The target is a nuclear transport factor 2 family protein from a Chloroflexota bacterium.

Target sequence: MKRSATDEESIRGVATAYLESWLDGDGERMRGALHPDLAKRGLDYADGRPSGVHHLTADYMGRSAAKGPRPQFARTCEVTVLDIADNIASVKVMSEPFVDYLHLAKLEGRWSIVNVLYEDREPAN

Starting minibinder sequence: SARDRYFETVRRLRASGLRDELYERLAERYPEEIAELANLSKVSVVDLFLQNEGPDTYDIAAELLAE

This is the structural model for those sequences.
């Protein structure tokens, strides 16, 4: 099992796996980053404004990633660890299409993502 | 390229206001996947389909934009 300094390294690795697995079409790697009881939420829009919140599950995310690689997106993956407590952490992931805020938990020595809140980013051009 | 097709399709669909119509065509083609995504807005569902390369989404979008 990893120590506290390696906790940050593990947390970054899980956050990176979450985004890269989606870009690469790797459903097993996606499921490996997620707790099975993941609560993922995102913003819905009406008239160009946030109007609601939707939800997605770990199973959906694994199946979504597995649909295939997404070469239309740059592989930018900016991970910012916002805070680390003993067994939970807060992380921001910036990718070309999304801003993701993650909560991770360490359960039985293993870090995984238990919550996501995300929104779409405006296209660069 | 895949990148050019994605961004051009998104731009044209947003400019034309046709994402709701694309949703309806996708719902006819993929009723089980659409049903699973019922808690999402139609726009969000369309955006998810365009982000995934598995469906015939780009062919359907191209037909719609040509009309």
């Amino acid at each position: 099992m990893k120590r506290s300094a390696t906790d940050e390294e593990s947390i970054r690795g899980v956050a990176t796996a979450y985004l890269e697995s989606w870009l690469d079409g790797d459903g097993e790697r996606m499921r490996g980053a997620l707790h099975p009881d993941l609560a993922k939420r995102g913003l819905d829009y009406a008239d160009g404004r946030p109007s609601g919140v939707h939800h997605l599950t770990a199973d959906y995310m694994g199946r979504s990633a597995a649909k295939g690689p997404r070469p239309q997106f740059a592989r930018t993956c900016e991970v910012t660890v916002l805070d680390i407590a003993d067994n939970i952490a807060s992380v921001k992931v910036m990718s070309e299409p999304f801003v993701d805020y993650l909560h991770l938990a360490k359960l039985e020595g293993r870090w995984s993502i238990v919550n996501v809140l995300y929104e779409d980013r405006e296209p660069a051009n | 390229s895949a990148r050019d097709r994605y961004f051009e399709t998104v731009r044209r669909l947003r400019a034309s206001g046709l994402r709701d119509e694309l949703y309806e065509r996708l719902a006819e083609r993929y009723p089980e996947e659409i049903a699973e995504l019922a808690n999402l807005s139609k726009v969000s569902v369309v955006d998810l389909f365009l982000q995934n390369e598995g469906p015939d989404t780009y062919d359907i979008a191209a037909e719609l934009l040509a009309e």

Every structure and outcome here comes from computation, with nothing measured in an assay.

Q: Classify the predicted effect of the binder change V43D on binding as increased, decreased or unchanged.

A: Increased. V43, in the binder's helix 4, has no steady contact with the target, and D43 only grazes target Y45. Binder Q51 also loses a backbone hydrogen bond to target Q72, so the contacts do not explain the gain. This variant becomes the running best.

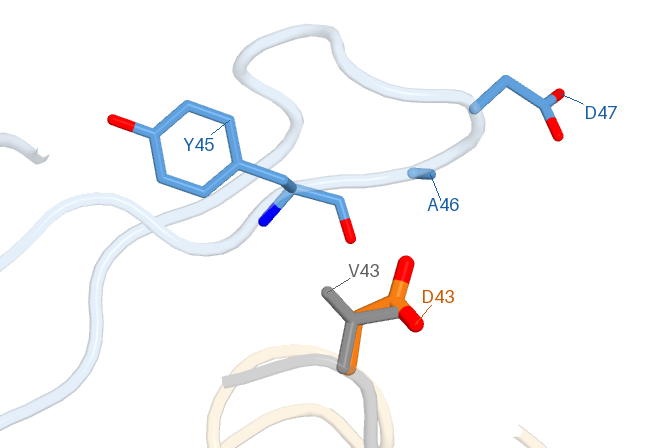
V43D near target Y45, A46 and D47, with the old side chain gray, the new one orange and target residues blue. Throughout, dashed lines are the polar contacts of just the one model drawn; the text goes by what most predictions agree on, which may be fewer bonds.

Q: Predicted gain, loss or no change from Y30L?

A: A large loss. Binder Y30 sits in a loop without steadily touching the target, yet with leucine there the binder cannot be placed reliably. The tyrosine may support the binder's own fold, and it stays.

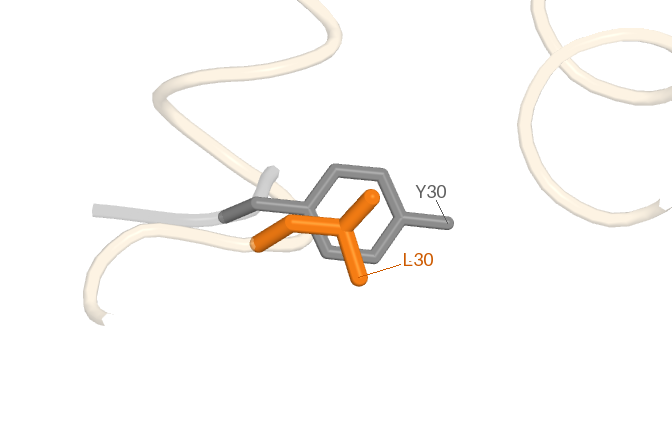
Y30L, with no target residue close enough to be drawn.

Q: Is F7Y+L48F+E53N predicted to undermine what the running best already does well?

A: Yes, severely. In helix 1, Y7 keeps the contact with target P123 and adds a hydrogen bond to target E96. In helix 4, F48 lies against target H54, L56 and Y60, where leucine only brushed Y60. N53 hydrogen-bonds to target K67 and R70, where E53 had no steady partner.

The binder shifts, however: R3 and N39 lose hydrogen bonds to the target backbone, and L37 leaves target Y60. Those losses may outweigh the additions, and the changes are dropped.

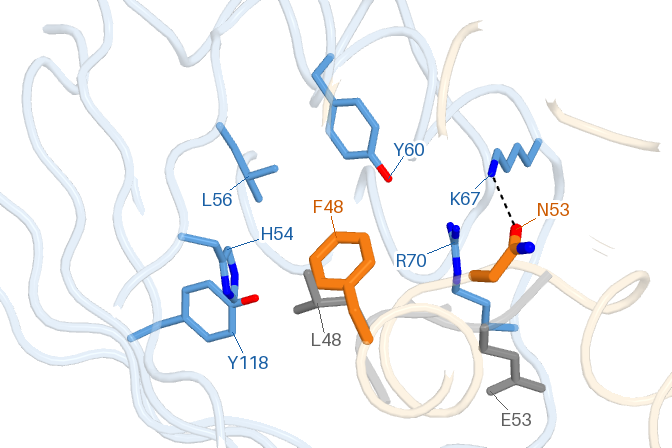
E53N and L48F near target H54, L56, Y60, K67 and R70, with the old binder laid onto the new pose.

Q: How is predicted binding affected by L40F+L48K+N52A?

A: It isn't, really. In the binder loop before helix 4, F40 keeps leucine's contact with target H54 and adds target L56. K48 hydrogen-bonds to target Y118, while the small A52 gives up most of the packing against target R70. Gains and losses may cancel, and the running best stands.

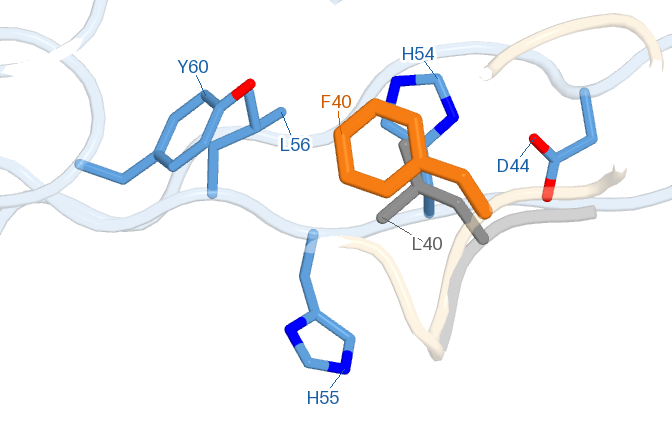
L40F beside target H54, H55 and L56.

Q: Is the S41I+L48E variant expected to enhance binding?

A: No, it sharply reduces predicted binding, and no dependable pose emerges. Isoleucine lacks the hydroxyl with which loop residue S41 bonds to target D44, and E48 brings a charge near target Y60. Either could be responsible, and neither is kept.

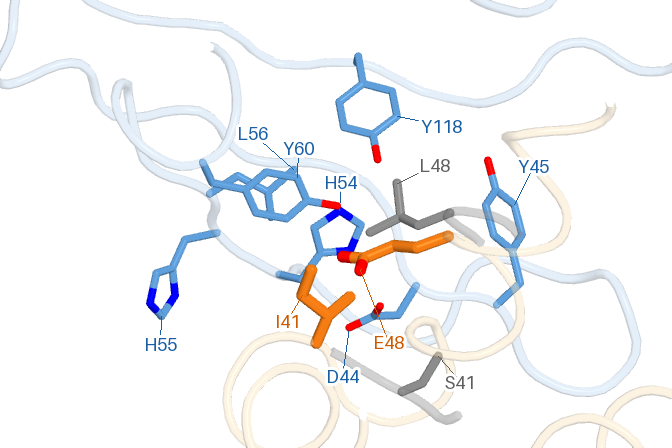
S41I and L48E laid onto the earlier pose, near target D44, Y45, H54 and Y60.

Q: Classify predicted binding after S44W+E53Y as increased, decreased or unchanged.

A: Decreased, by a lot. In helix 4, W44 trades serine's hydrogen bond to target D44 for contacts with target H54, L56, Y60 and Y118, while Y53 reaches target P71. Meanwhile binder N39 loses contacts with target H55, and binder S41 loses its backbone bond to target D44. The bulky indole may displace that loop, though its effect is not isolated. Both changes are dropped.

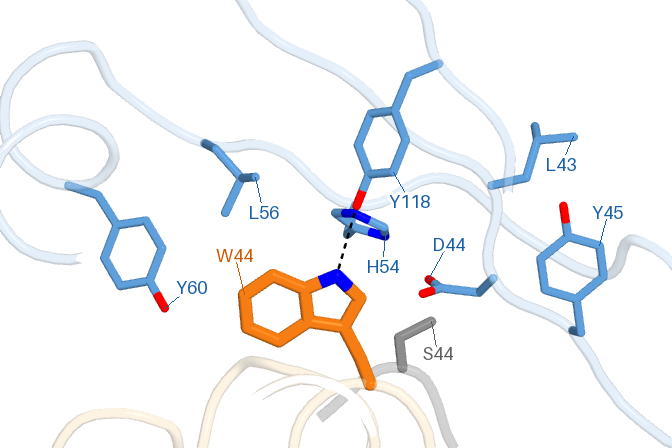
S44W among target D44, H54, L56, Y60 and Y118.

Q: Gain, loss or no change in modelled binding from E36A+L37A+L40Y?

A: A large loss. The alanines strip helix 3 of a salt bridge to target R63 and its packing against target Y60. Residue 40 leaves target H54 for target T57 and Y60, and the binder shifts. The longer helix 3 side chains may help set its position, and the running best retains all three original residues.

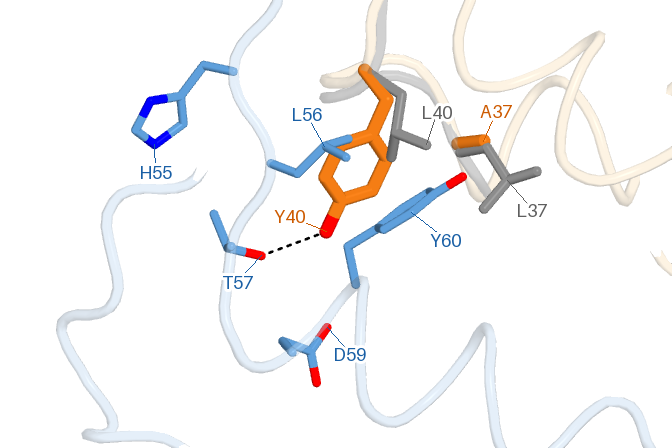
L40Y and L37A near target L56, T57 and Y60, with the old binder laid onto the new pose.

Q: Does L37V+N52K+E53M undermine the running best's predicted binding?

A: Yes, badly, and the binder's placement becomes uncertain. Valine shortens the side chain resting on target Y60, lysine puts a positive charge where N52 meets target R70, and methionine replaces a glutamate with no steady partner. Lost packing and charge repulsion are both plausible causes. Nothing carries forward.

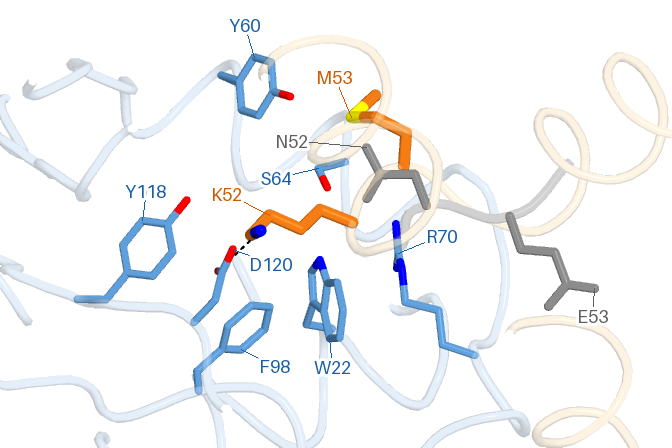
N52K and E53M near target W22, Y60, S64 and R70.

Q: How is computed binding affected by R3Y+D43V?

A: Very negatively, with no trustworthy pose. In helix 1, R3 hydrogen-bonds to the backbone of target Q72 and forms a salt bridge with target E96, a pairing that neutral tyrosine cannot make. D43V also undoes the first round's gain, so the blame cannot be assigned to R3Y alone. Both are discarded.

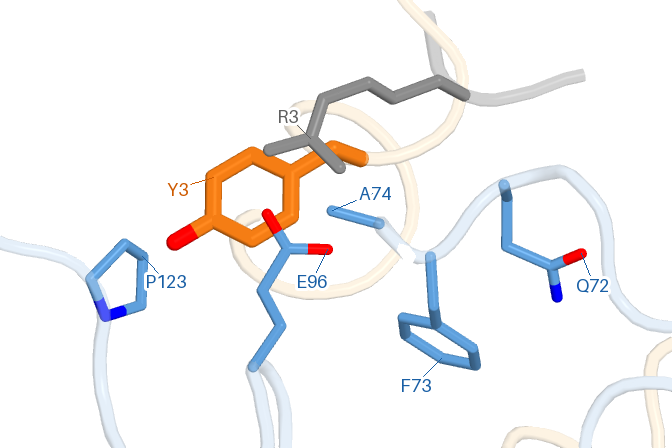
R3Y beside target Q72, F73 and E96.

Q: Does the S44K+Q51Y variant enhance predicted binding?

A: Yes, it enhances it. Where S44 bonded to target D44, the longer K44 lies along target H54 and Y118, hydrogen-bonds to that tyrosine and forms a salt bridge with target D120. A positive charge plausibly suits this spot, since the binder's acidic D47 also lies near target D120 in the starting design. Y51 rests against target W22, F73 and F98, as glutamine did. The pair joins the running best.

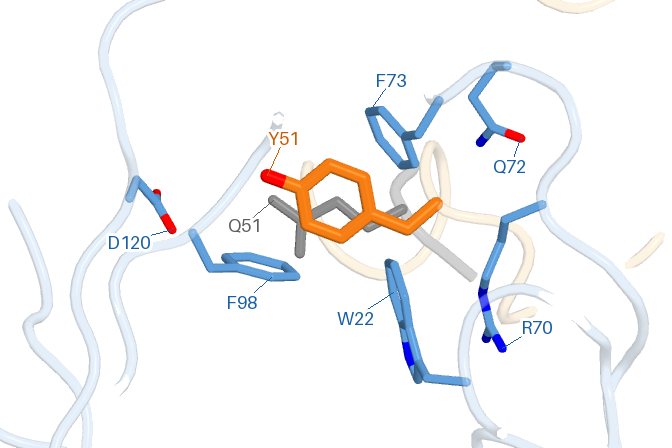
Q51Y among target W22, R70, F73 and F98.

Q: Classify the predicted effect of K44A+L48F+Y51Q on binding as increased, decreased or unchanged.

A: Greatly decreased, and the binder finds no reliable position. Alanine cannot pair with target D120, F48 adds bulk near target Y60, and glutamine returns to the site facing the aromatic patch. This round cannot separate the three helix 4 changes, and none is kept.

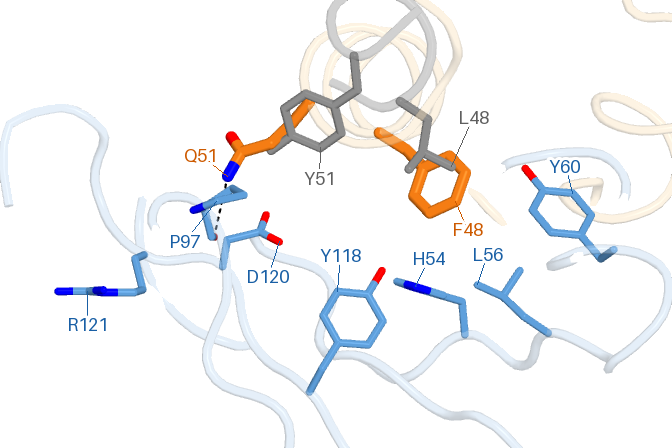
Y51Q and L48F near target H54, L56, Y60, Y118 and D120.

Q: Predicted gain, loss or no change from V10K+K42A+E53N?

A: Essentially no change. Binder positions 10 and 42, in helices 1 and 4, have no steady target partner before or after. In the current running best, E53 hydrogen-bonds to target Y60 and S64 and pairs with target R70, whereas N53 bonds to target Q72. The glutamate's contacts therefore seem replaceable, but the running best stays as it is.

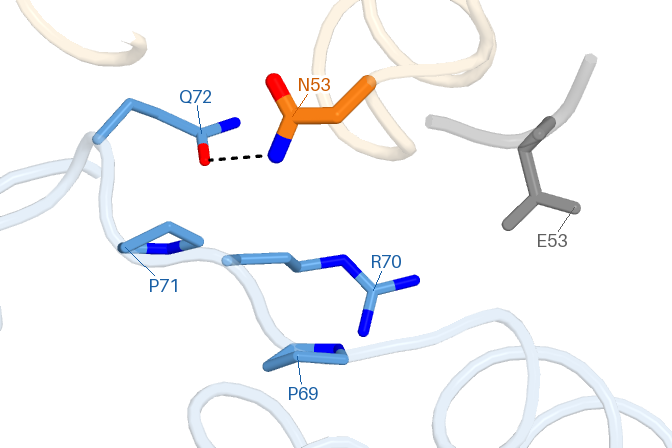
E53N near target R70, P71 and Q72, with the old binder laid onto the new pose.

Q: Applied to the current running best, is F7Y+L48F+E53N expected to undermine binding?

A: No, it improves predicted binding. F48 settles against target L56 and Y60, where leucine made only glancing contact. N53 exchanges the glutamate's contacts for a hydrogen bond to target K67, and Y7, like F7, only skims the target. Binder E33 gains a salt bridge to target K67, and binder E36 now rests on target Y60, although some hydrogen bonds elsewhere disappear.

The same trio does far worse in round three, before S44K+Q51Y, so its value depends on the surrounding sequence. This time all three carry forward.

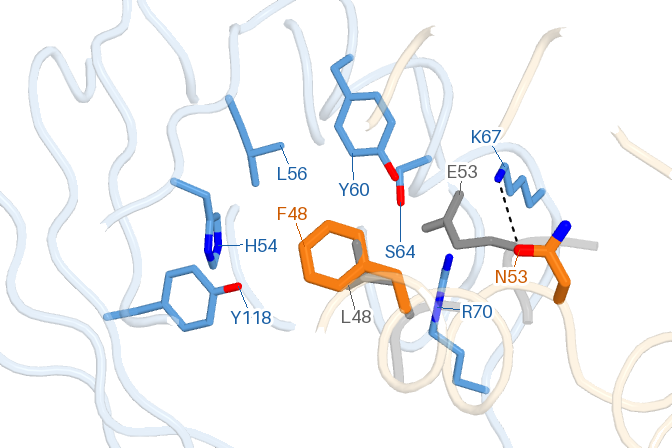
E53N and L48F among target L56, Y60, S64, K67 and R70.

Q: How is modelled binding affected by K44A?

A: Very negatively. Lysine lies against target H54 and pairs with target D120, while alanine merely brushes target D44. This lone change shows that K44 matters, probably for both its reach and its charge, and the lysine stays.

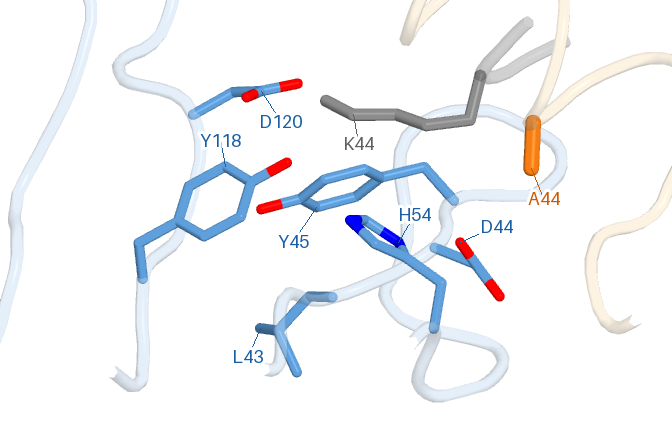
K44A near target D44, H54, Y118 and D120.

Q: Does the A2M variant enhance predicted binding?

A: No, it is about the same. At the start of helix 1, either side chain rests on target P71. Binder R3 regains its hydrogen bond to the backbone of target Q72 without a clear benefit, and A2 stays.

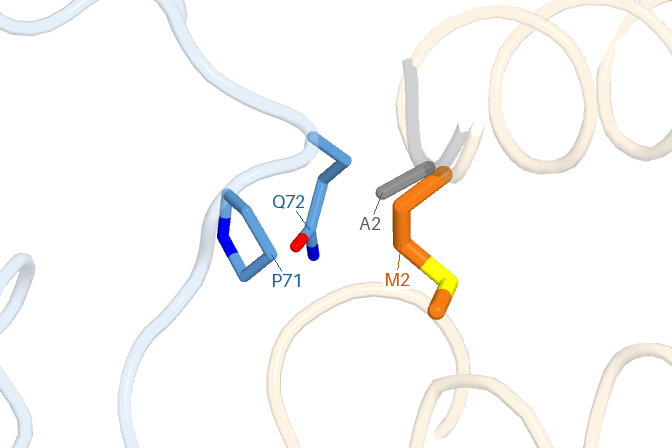
A2M beside target P71 and Q72.

Q: Classify predicted binding after A2M+Y51Q as increased, decreased or unchanged.

A: Essentially unchanged. M2 again meets target P71, and Q51 covers target W22, F73 and F98, as tyrosine does. Because A2M alone is neutral, the tyrosine appears dispensable here, which points to S44K as the likelier source of round ten's gain. Neither change is adopted.

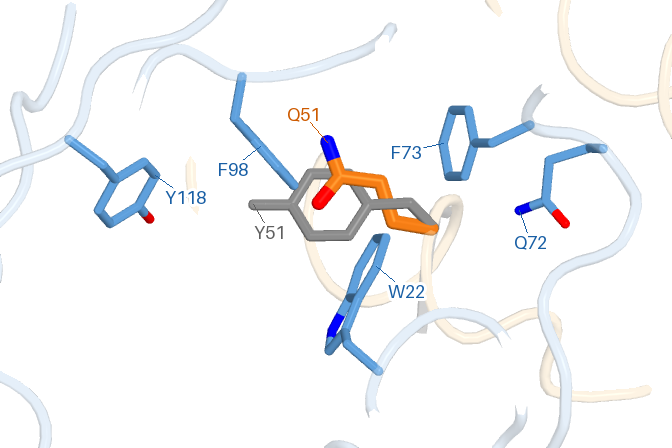
Y51Q among target W22, Q72, F73 and F98.

The overall best comes from round thirteen. It carries F7Y+V43D+S44K+L48F+Q51Y+E53N and is predicted to bind far better than the start, with a confidently modelled interface.

Final sequence: SARDRYYETVRRLRASGLRDELYERLAERYPEEIAELANLSKDKVVDFFLYNNGPDTYDIAAELLAE

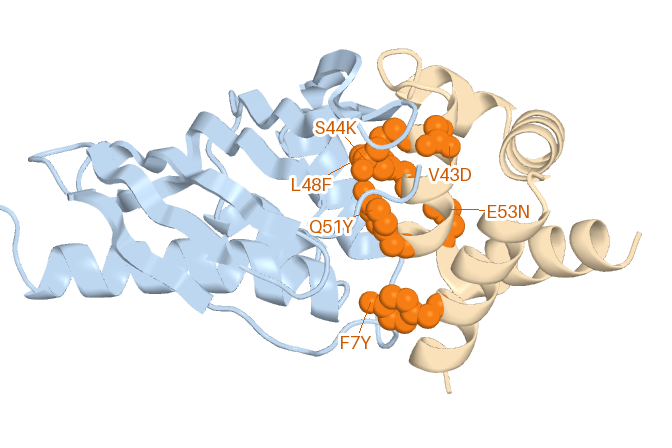
The whole final complex, with the target pale blue, the binder pale orange and side chains that differ from the start as orange spheres.

The predictions favor a binder whose helix 4 offers a long, positive side chain at 44, reaching past target H54 to target D120. Position 51 can be glutamine or tyrosine against target W22, F73 and F98, and aspartate is favored over valine at 43 for reasons the contacts leave open. F48 against target L56 and Y60 helps as a set with Y7 and N53, but only in the design that already has K44 and Y51.

Around that core, the favored designs keep binder R3 paired with target E96, binder E36 with target R63, binder L37 against target Y60, and the N39 to S41 loop along target H55, H54 and D44, though the evidence for these comes from combined changes. The predictions argue most directly against alanine at 44 and leucine at 30, and they warn against gaining new contacts at the cost of the loop's hydrogen bond to the backbone of target H55.